# Reshaping a minibinder against a Thalassoglobus PilZ domain

The surface this binder covered was a stretch of beta strands and neighboring loops, where greasy and aromatic side chains lay among charged ones. It belonged to a PilZ domain-containing protein from Thalassoglobus, and the 68-residue minibinder met it with strands and loops of its own. Every structure and binding effect described here was computed, not measured.

Target sequence: MSSSSKSTSETSTPVCRRKGERSPLPVEVKILVAERAISGIVRDVTMDTKGGGHAIGISLMHFEPLSVDSEYVCQTVTQVKQLPGEFKVQVRWCRYFEDEAFVSGGIIQ

Starting binder: MKKIVDFGNYILRIISFPKAVVYILESKETKEPVFFLKKRGSKKIKALPNSTEEEIKEYLKVLKKILQ

Backbone model:
């Protein structure tokens, strides 16, 4: 009887990211900057599929720049299931699009 | 300031800001939206570049029909 397999343990291979991690969520928000609020729109959220289905990432559109690595308190204008009414975002990137509009991405704290 | 238009296989959300209007057109089938920005006083509508050119062209055709 020949020896059993020389099967290698599966090593990690690059795997396509799960499509369902990103969830479009076009809702209005207020982004608190210092002592004022600027208006914006959530574009999408990234849901934590391991930790019970709460949002861990977010993409925003807004009309003033935000500082990378800074934290901002955000308040949803309309109640939605995926986000608390108030939450904190650490901005990871911010870029200008056009017509005074900016797009940012960040981590929900 | 928010308006919602149901049009065929799409839902359009319109969010007005002091200097611009954002059109968010979502397919009911895929649930994927395309965001469009229009500066007040301009006739140009610009799509955010997070979708393919083909998707943007199709969505823009639909948006224009709704806005006629």

A script chose the changes. Each candidate was built from, and compared with, the best design so far, called the parent sequence.

## Candidate 1: L48D

Put simply, L48D was predicted to make the binder stick much less tightly. Its loop residue Leu48 had rested against the target's Arg43, Met61 and Phe97. Aspartate kept only a salt bridge to Arg43, and binder Leu37 also lost Met61. In this setting, the charge pair apparently could not repay the lost hydrophobic cover.

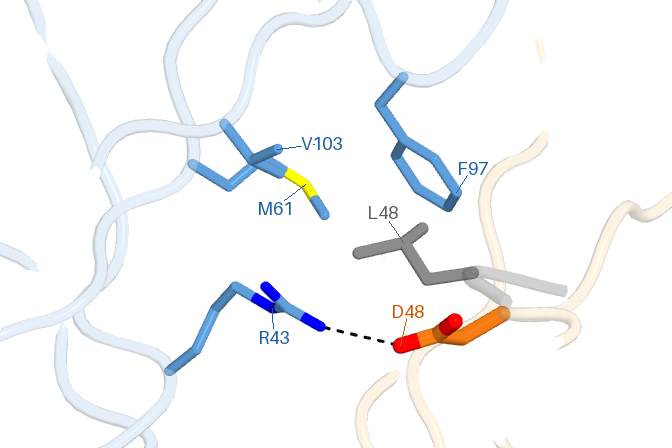
L48D near target Arg43, Met61 and Phe97, with the old side chain gray, the new one orange and target residues blue. Dashes in these pictures mark polar contacts in a single prediction; the text goes by what most predictions agree on, which may be fewer bonds.

## Candidate 2: L37A

The change modeled here was L37A, and it appeared to impair binding severely. From the binder's fourth strand, Leu37 had reached target Met61, Phe63 and Phe97. Alanine only grazed Met61, its methyl group probably too short to cover this greasy patch.

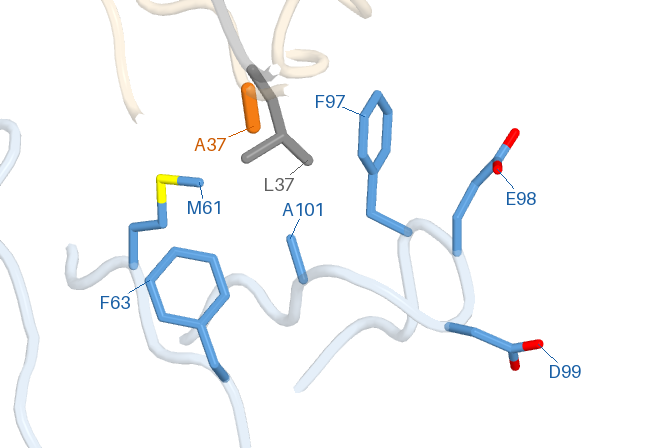
L37A near target Met61, Phe63 and Phe97.

## Candidate 3: I15F+F35W

As for I15F+F35W, the binder ended up with better predicted binding. On its second strand, Phe15 kept isoleucine's contacts with target Glu28 and Ile41 and added Pro26. On the fourth, Trp35 kept target Pro26 and Arg43 and added Ile41 and Met61.

Binder Ile24 lost Pro26 and Leu48 lost Arg43, but the broader rings plausibly covered enough nonpolar surface to compensate. Neither change could take sole credit, and both entered the parent sequence.

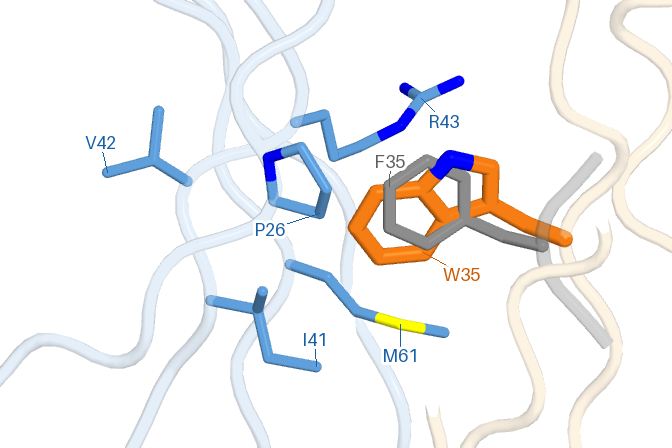
F35W among target Pro26, Ile41, Arg43 and Met61.

## Candidate 4: P33R+L48I

In short, P33R+L48I loosened the predicted grip considerably. Binder Arg33 kept proline's contact with target Pro24 and added Pro26, while Ile48 touched Met61 and Phe97 as leucine had. Binder Lys46 lost Phe97, but the contacts hardly explained so large a drop.

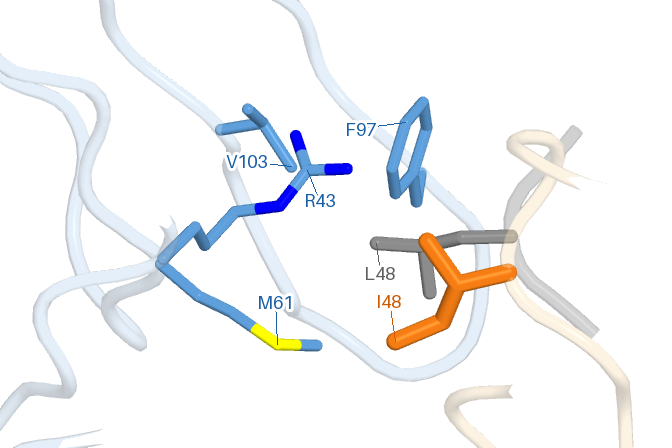
L48I near target Arg43, Met61 and Phe97.

## Candidate 5: A47D+L48I

Modeling A47D+L48I suggested much weaker binding. Binder position 47 only brushed target Phe97 before and after, and Ile48 retained Met61 and Phe97, so the contacts offered no explanation. Since the previous candidate also carried Ile48, its early branching may have suited the loop poorly, though it was never tried alone.

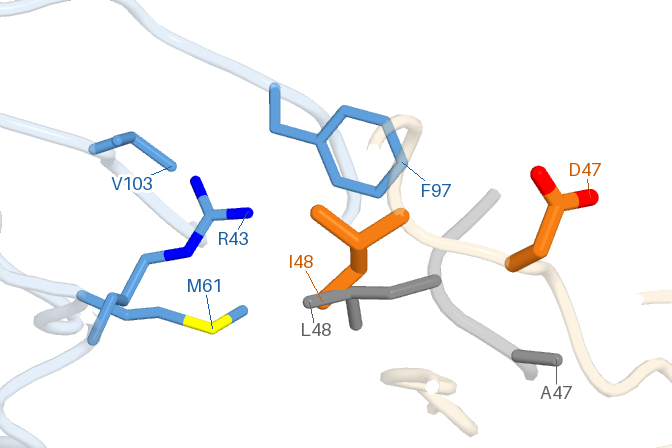
A47D+L48I near target Arg43, Met61 and Phe97.

## Candidate 6: F15L

With F15L, the binder ended up far worse in the prediction. Its Phe15 had spanned target Pro26, Glu28 and Ile41, whereas leucine scarcely reached Ile41. Binder Ile24 regained Pro26, but that was not enough. This lone change suggested that the ring's reach mattered beyond simple greasiness.

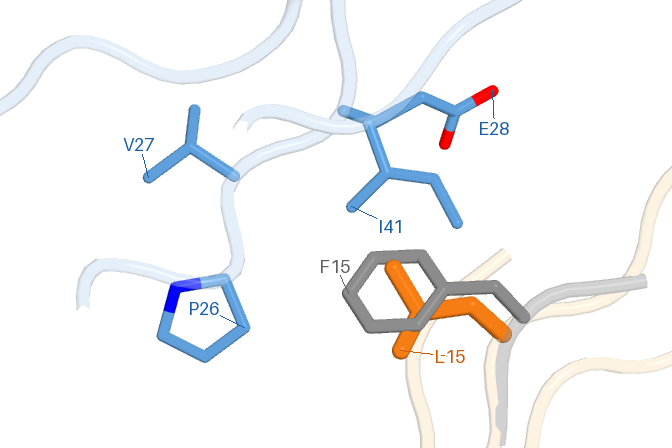
F15L near target Pro26, Glu28 and Ile41.

## Candidate 7: E26Q+L48D

Put simply, E26Q+L48D made the modeled binder stick more tightly. On its third strand, Glu26 had made no steady contact, and glutamine just skimmed target Pro24. Asp48 gave up Met61, kept Phe97 and formed salt bridges with target Arg43 and Arg95. Binder Trp35 gained Phe97, Leu37 gained Asp99 and Asn50 gained Arg95, while Lys46 lost Phe97.

L48D had fared badly in the starting binder. Perhaps Trp35, now covering Met61, freed position 48 to pair with the arginines, although Phe15 and Gln26 also distinguished this design. Both changes joined the parent sequence.

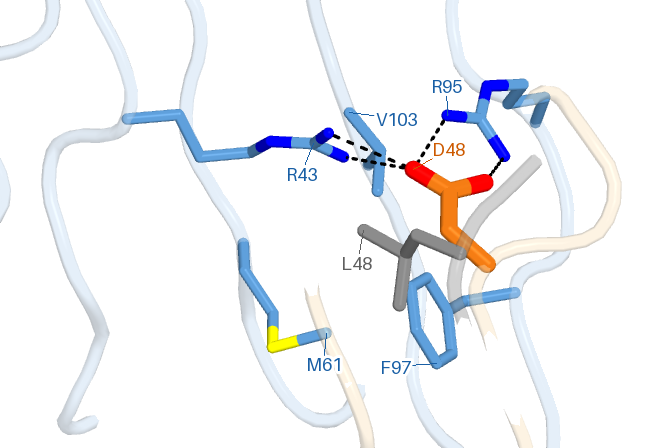
L48D near target Arg43, Arg95 and Phe97.

## Candidate 8: F17I+N50Q

Next came F17I+N50Q, which appeared to impair modeled binding sharply. Phe17, on the binder's second strand, had lain across target Ser39, Ile41 and Phe63; isoleucine reached only Phe63. In the loop, Gln50 stayed against target Arg95 and added a hydrogen bond. Losing the ring's coverage seemed the likelier cost.

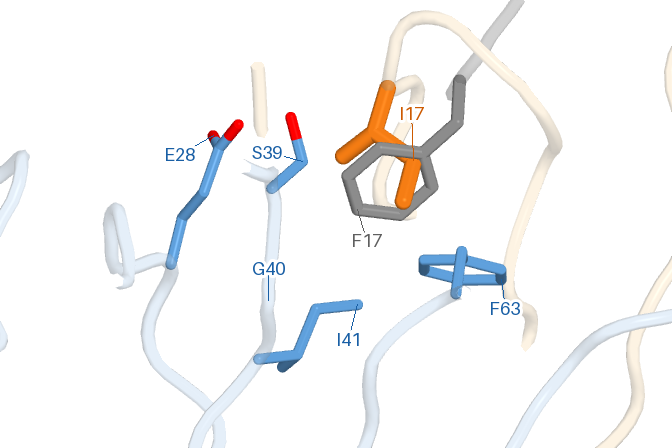
F17I near target Ser39, Ile41 and Phe63.

## Candidate 9: F36L+L37F

As for F36L+L37F, predicted binding ended up much worse. Binder position 36 lost its faint touch on target Phe97. Phe37 kept Phe97 and traded Asp99 for Phe63, Glu98 and Ala101. Elsewhere, binder Trp35 lost Phe97 and Asn50 lost Arg95, hinting that the bulkier ring gained its contacts at its neighbors' expense.

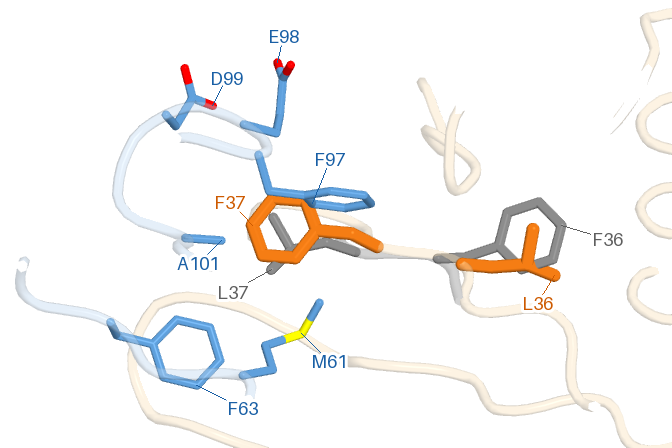
F36L+L37F near target Phe63, Phe97, Glu98 and Ala101.

## Candidate 10: K2E+W35L

In plain terms, K2E+W35L greatly weakened the predicted hold. Binder position 2, on the first strand, merely shifted from grazing target Pro26 to grazing Thr78. Trp35 had stretched across target Ile41, Arg43, Met61 and Phe97, but leucine retained only Met61.

Binder Phe15 also lost Val27 and Val22 lost Ile41. Shrinking the central ring probably outweighed a new salt bridge from binder Glu32 to target Arg22.

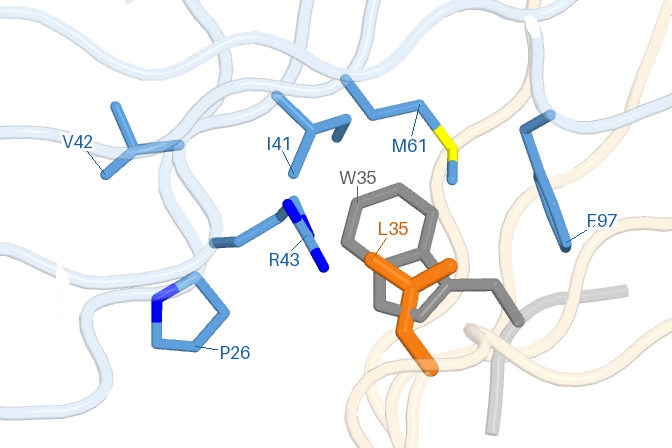
W35L among target Ile41, Arg43, Met61 and Phe97.

## Candidate 11: A20P

The model for A20P pointed to badly impaired binding. On the binder's third strand, proline pressed against target Phe63, which alanine had hardly reached. However, binder Phe15 lost Pro26 and Val27, and Trp35 exchanged Phe97 for Val42. Proline restricts the backbone and lacks an amide hydrogen, so it may have distorted the sheet carrying those rings.

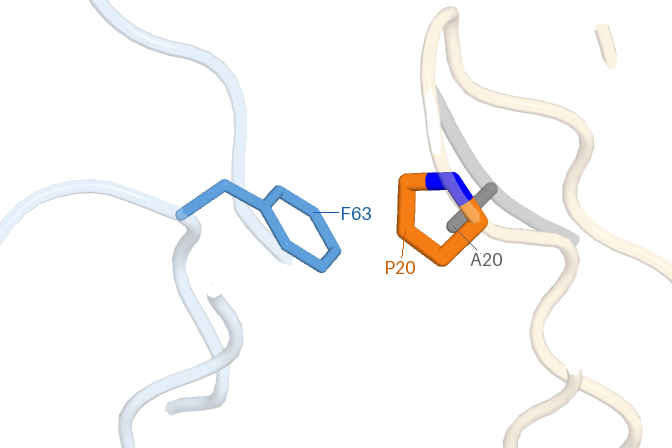
A20P beside target Phe63.

## Candidate 12: W35I+P49V

With W35I+P49V, the binder ended up far weaker in the model. Its Ile35 held target Arg43 and Met61 but missed Ile41 and Phe97. Val49 only skimmed Arg95 and Phe97, where proline had sat against Phe97, and binder Asp48 lost its salt bridge to Arg95. Both a smaller central side chain and a looser loop could have contributed.

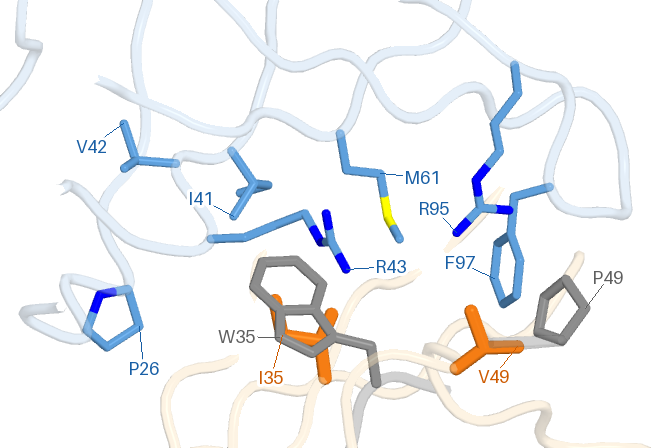
W35I+P49V near target Ile41, Arg43, Met61, Arg95 and Phe97.

## Candidate 13: F17K+D48E

Simply put, F17K+D48E was predicted to stick far less tightly. Binder Lys17 kept target Ile41 and Phe63, hydrogen-bonded to Ser39 and formed a salt bridge with Glu28. The longer Glu48 kept Arg43 and Phe97 but lost Arg95.

Binder Phe15 also slipped off Pro26 and Val27, and Trp35 off Phe97. The new polar links apparently could not offset these losses.

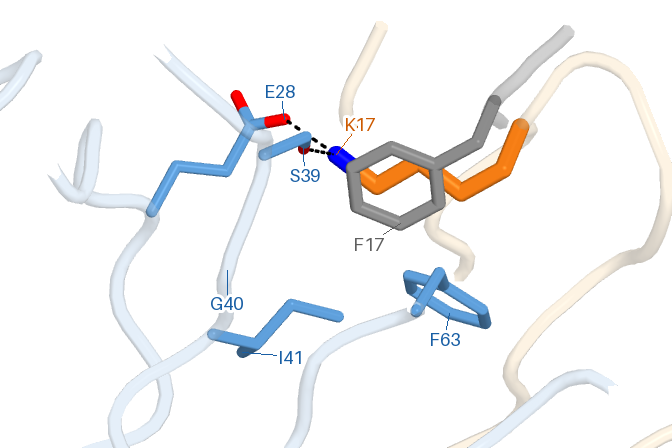
F17K near target Glu28, Ser39, Ile41 and Phe63.

## Candidate 14: A20R+D48S

Modeled here was A20R+D48S, which appeared to impair binding. Reaching beyond alanine, binder Arg20 lay against target Phe63, hydrogen-bonded to the Asp99 backbone and formed a salt bridge with Glu100. Neutral Ser48 kept Phe97 but lost the arginine salt bridges. That loss may have outweighed the gains, especially as binder Trp35 also left Phe97 and Asn50 left Arg95.

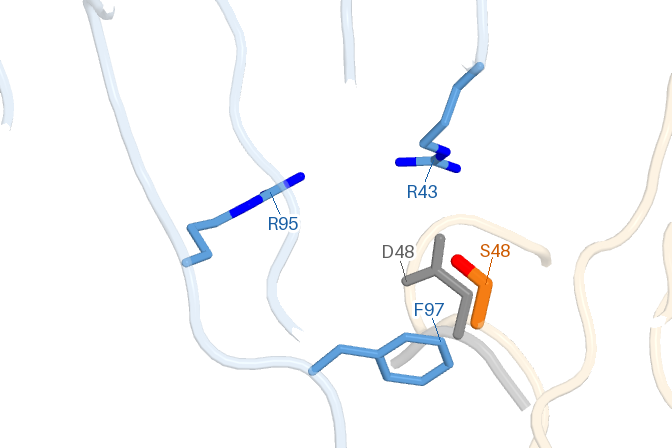
D48S near target Arg43, Arg95 and Phe97.

## Candidate 15: F15Y+P49E

As for F15Y+P49E, the computed binding ended up much worse. Binder Tyr15 kept target Ile41 and hydrogen-bonded to the Pro26 backbone, but no longer lay across Pro26, Val27 and Glu28. Glu49 swapped proline's contact with Phe97 for a salt bridge to target Arg95. Both changes traded snug surface contact for polar bonds, which must compete with water, and either could have hurt.

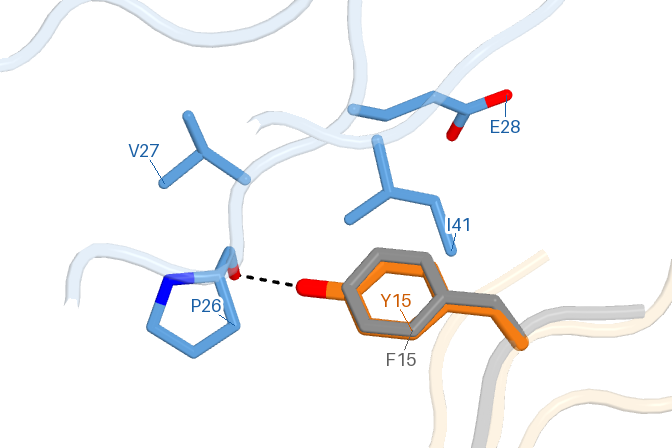
F15Y near target Pro26, Val27, Glu28 and Ile41.

## Candidate 16: I24V

Put simply, I24V tightened the predicted grip. On the binder's third strand, valine settled against target Pro26, which isoleucine had only brushed. The smaller side chain may have fitted more comfortably, but contact alone was no explanation, since Ile24 had reached Pro26 in several poorer candidates. The change was kept.

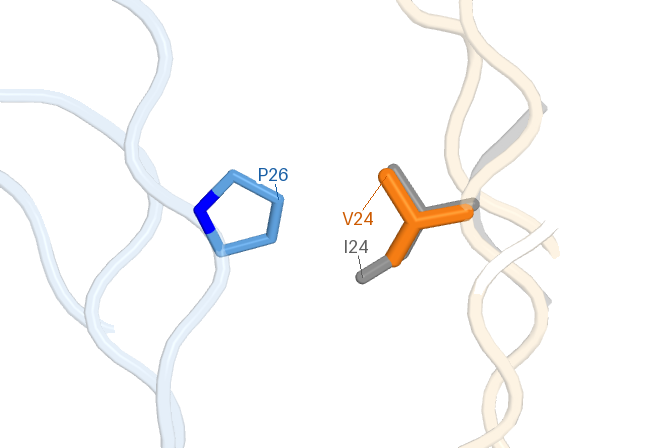
I24V beside target Pro26.

## What this target wants

The best design carried I15F+I24V+E26Q+F35W+L48D. It was predicted to bind far better than the starting binder, with a confidently modeled interface.

Final binder: MKKIVDFGNYILRIFSFPKAVVYVLQSKETKEPVWFLKKRGSKKIKADPNSTEEEIKEYLKVLKKILQ

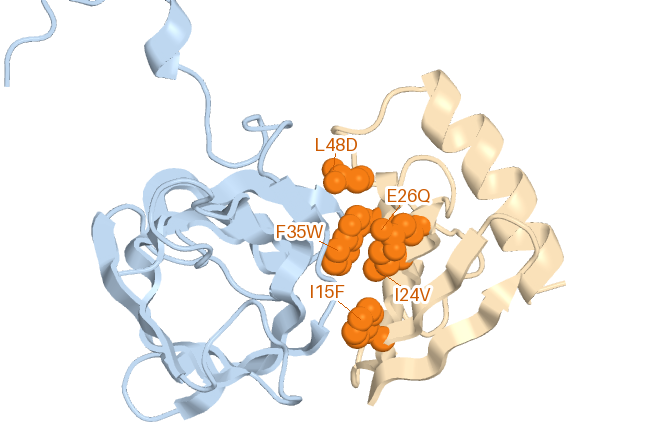
The final complex, with the target pale blue, the binder pale orange and side chains that differ from the start as orange spheres.

The predictions favored broad aromatic side chains over the target's strands. Binder Phe15 covered target Pro26 through Glu28 and Ile41, Phe17 covered Ser39, Ile41 and Phe63, and Trp35 stretched from Pro26 across Ile41, Arg43 and Met61 to Phe97. Around them, modest nonpolar residues suited the binder: Val24 against target Pro26, and Leu37 and Pro49 against Phe97.

In the binder's loop, the predictions favored a short acid, Asp48, between target Arg43 and Arg95, though only alongside Phe15, Gln26 and Trp35. Binder Lys39 and Lys46 complemented the target's acidic Glu100 and Asp99, but were never varied.

The models argued against leucine at binder position 15, proline at 20 and alanine at 37. With less certainty, because those changes came in pairs, they also disfavored replacing Phe17, Trp35 or Pro49, enlarging Leu37, and using isoleucine, glutamate or serine at 48. Above all, they discouraged gaining a contact at the price of pulling the aromatic rings off the target.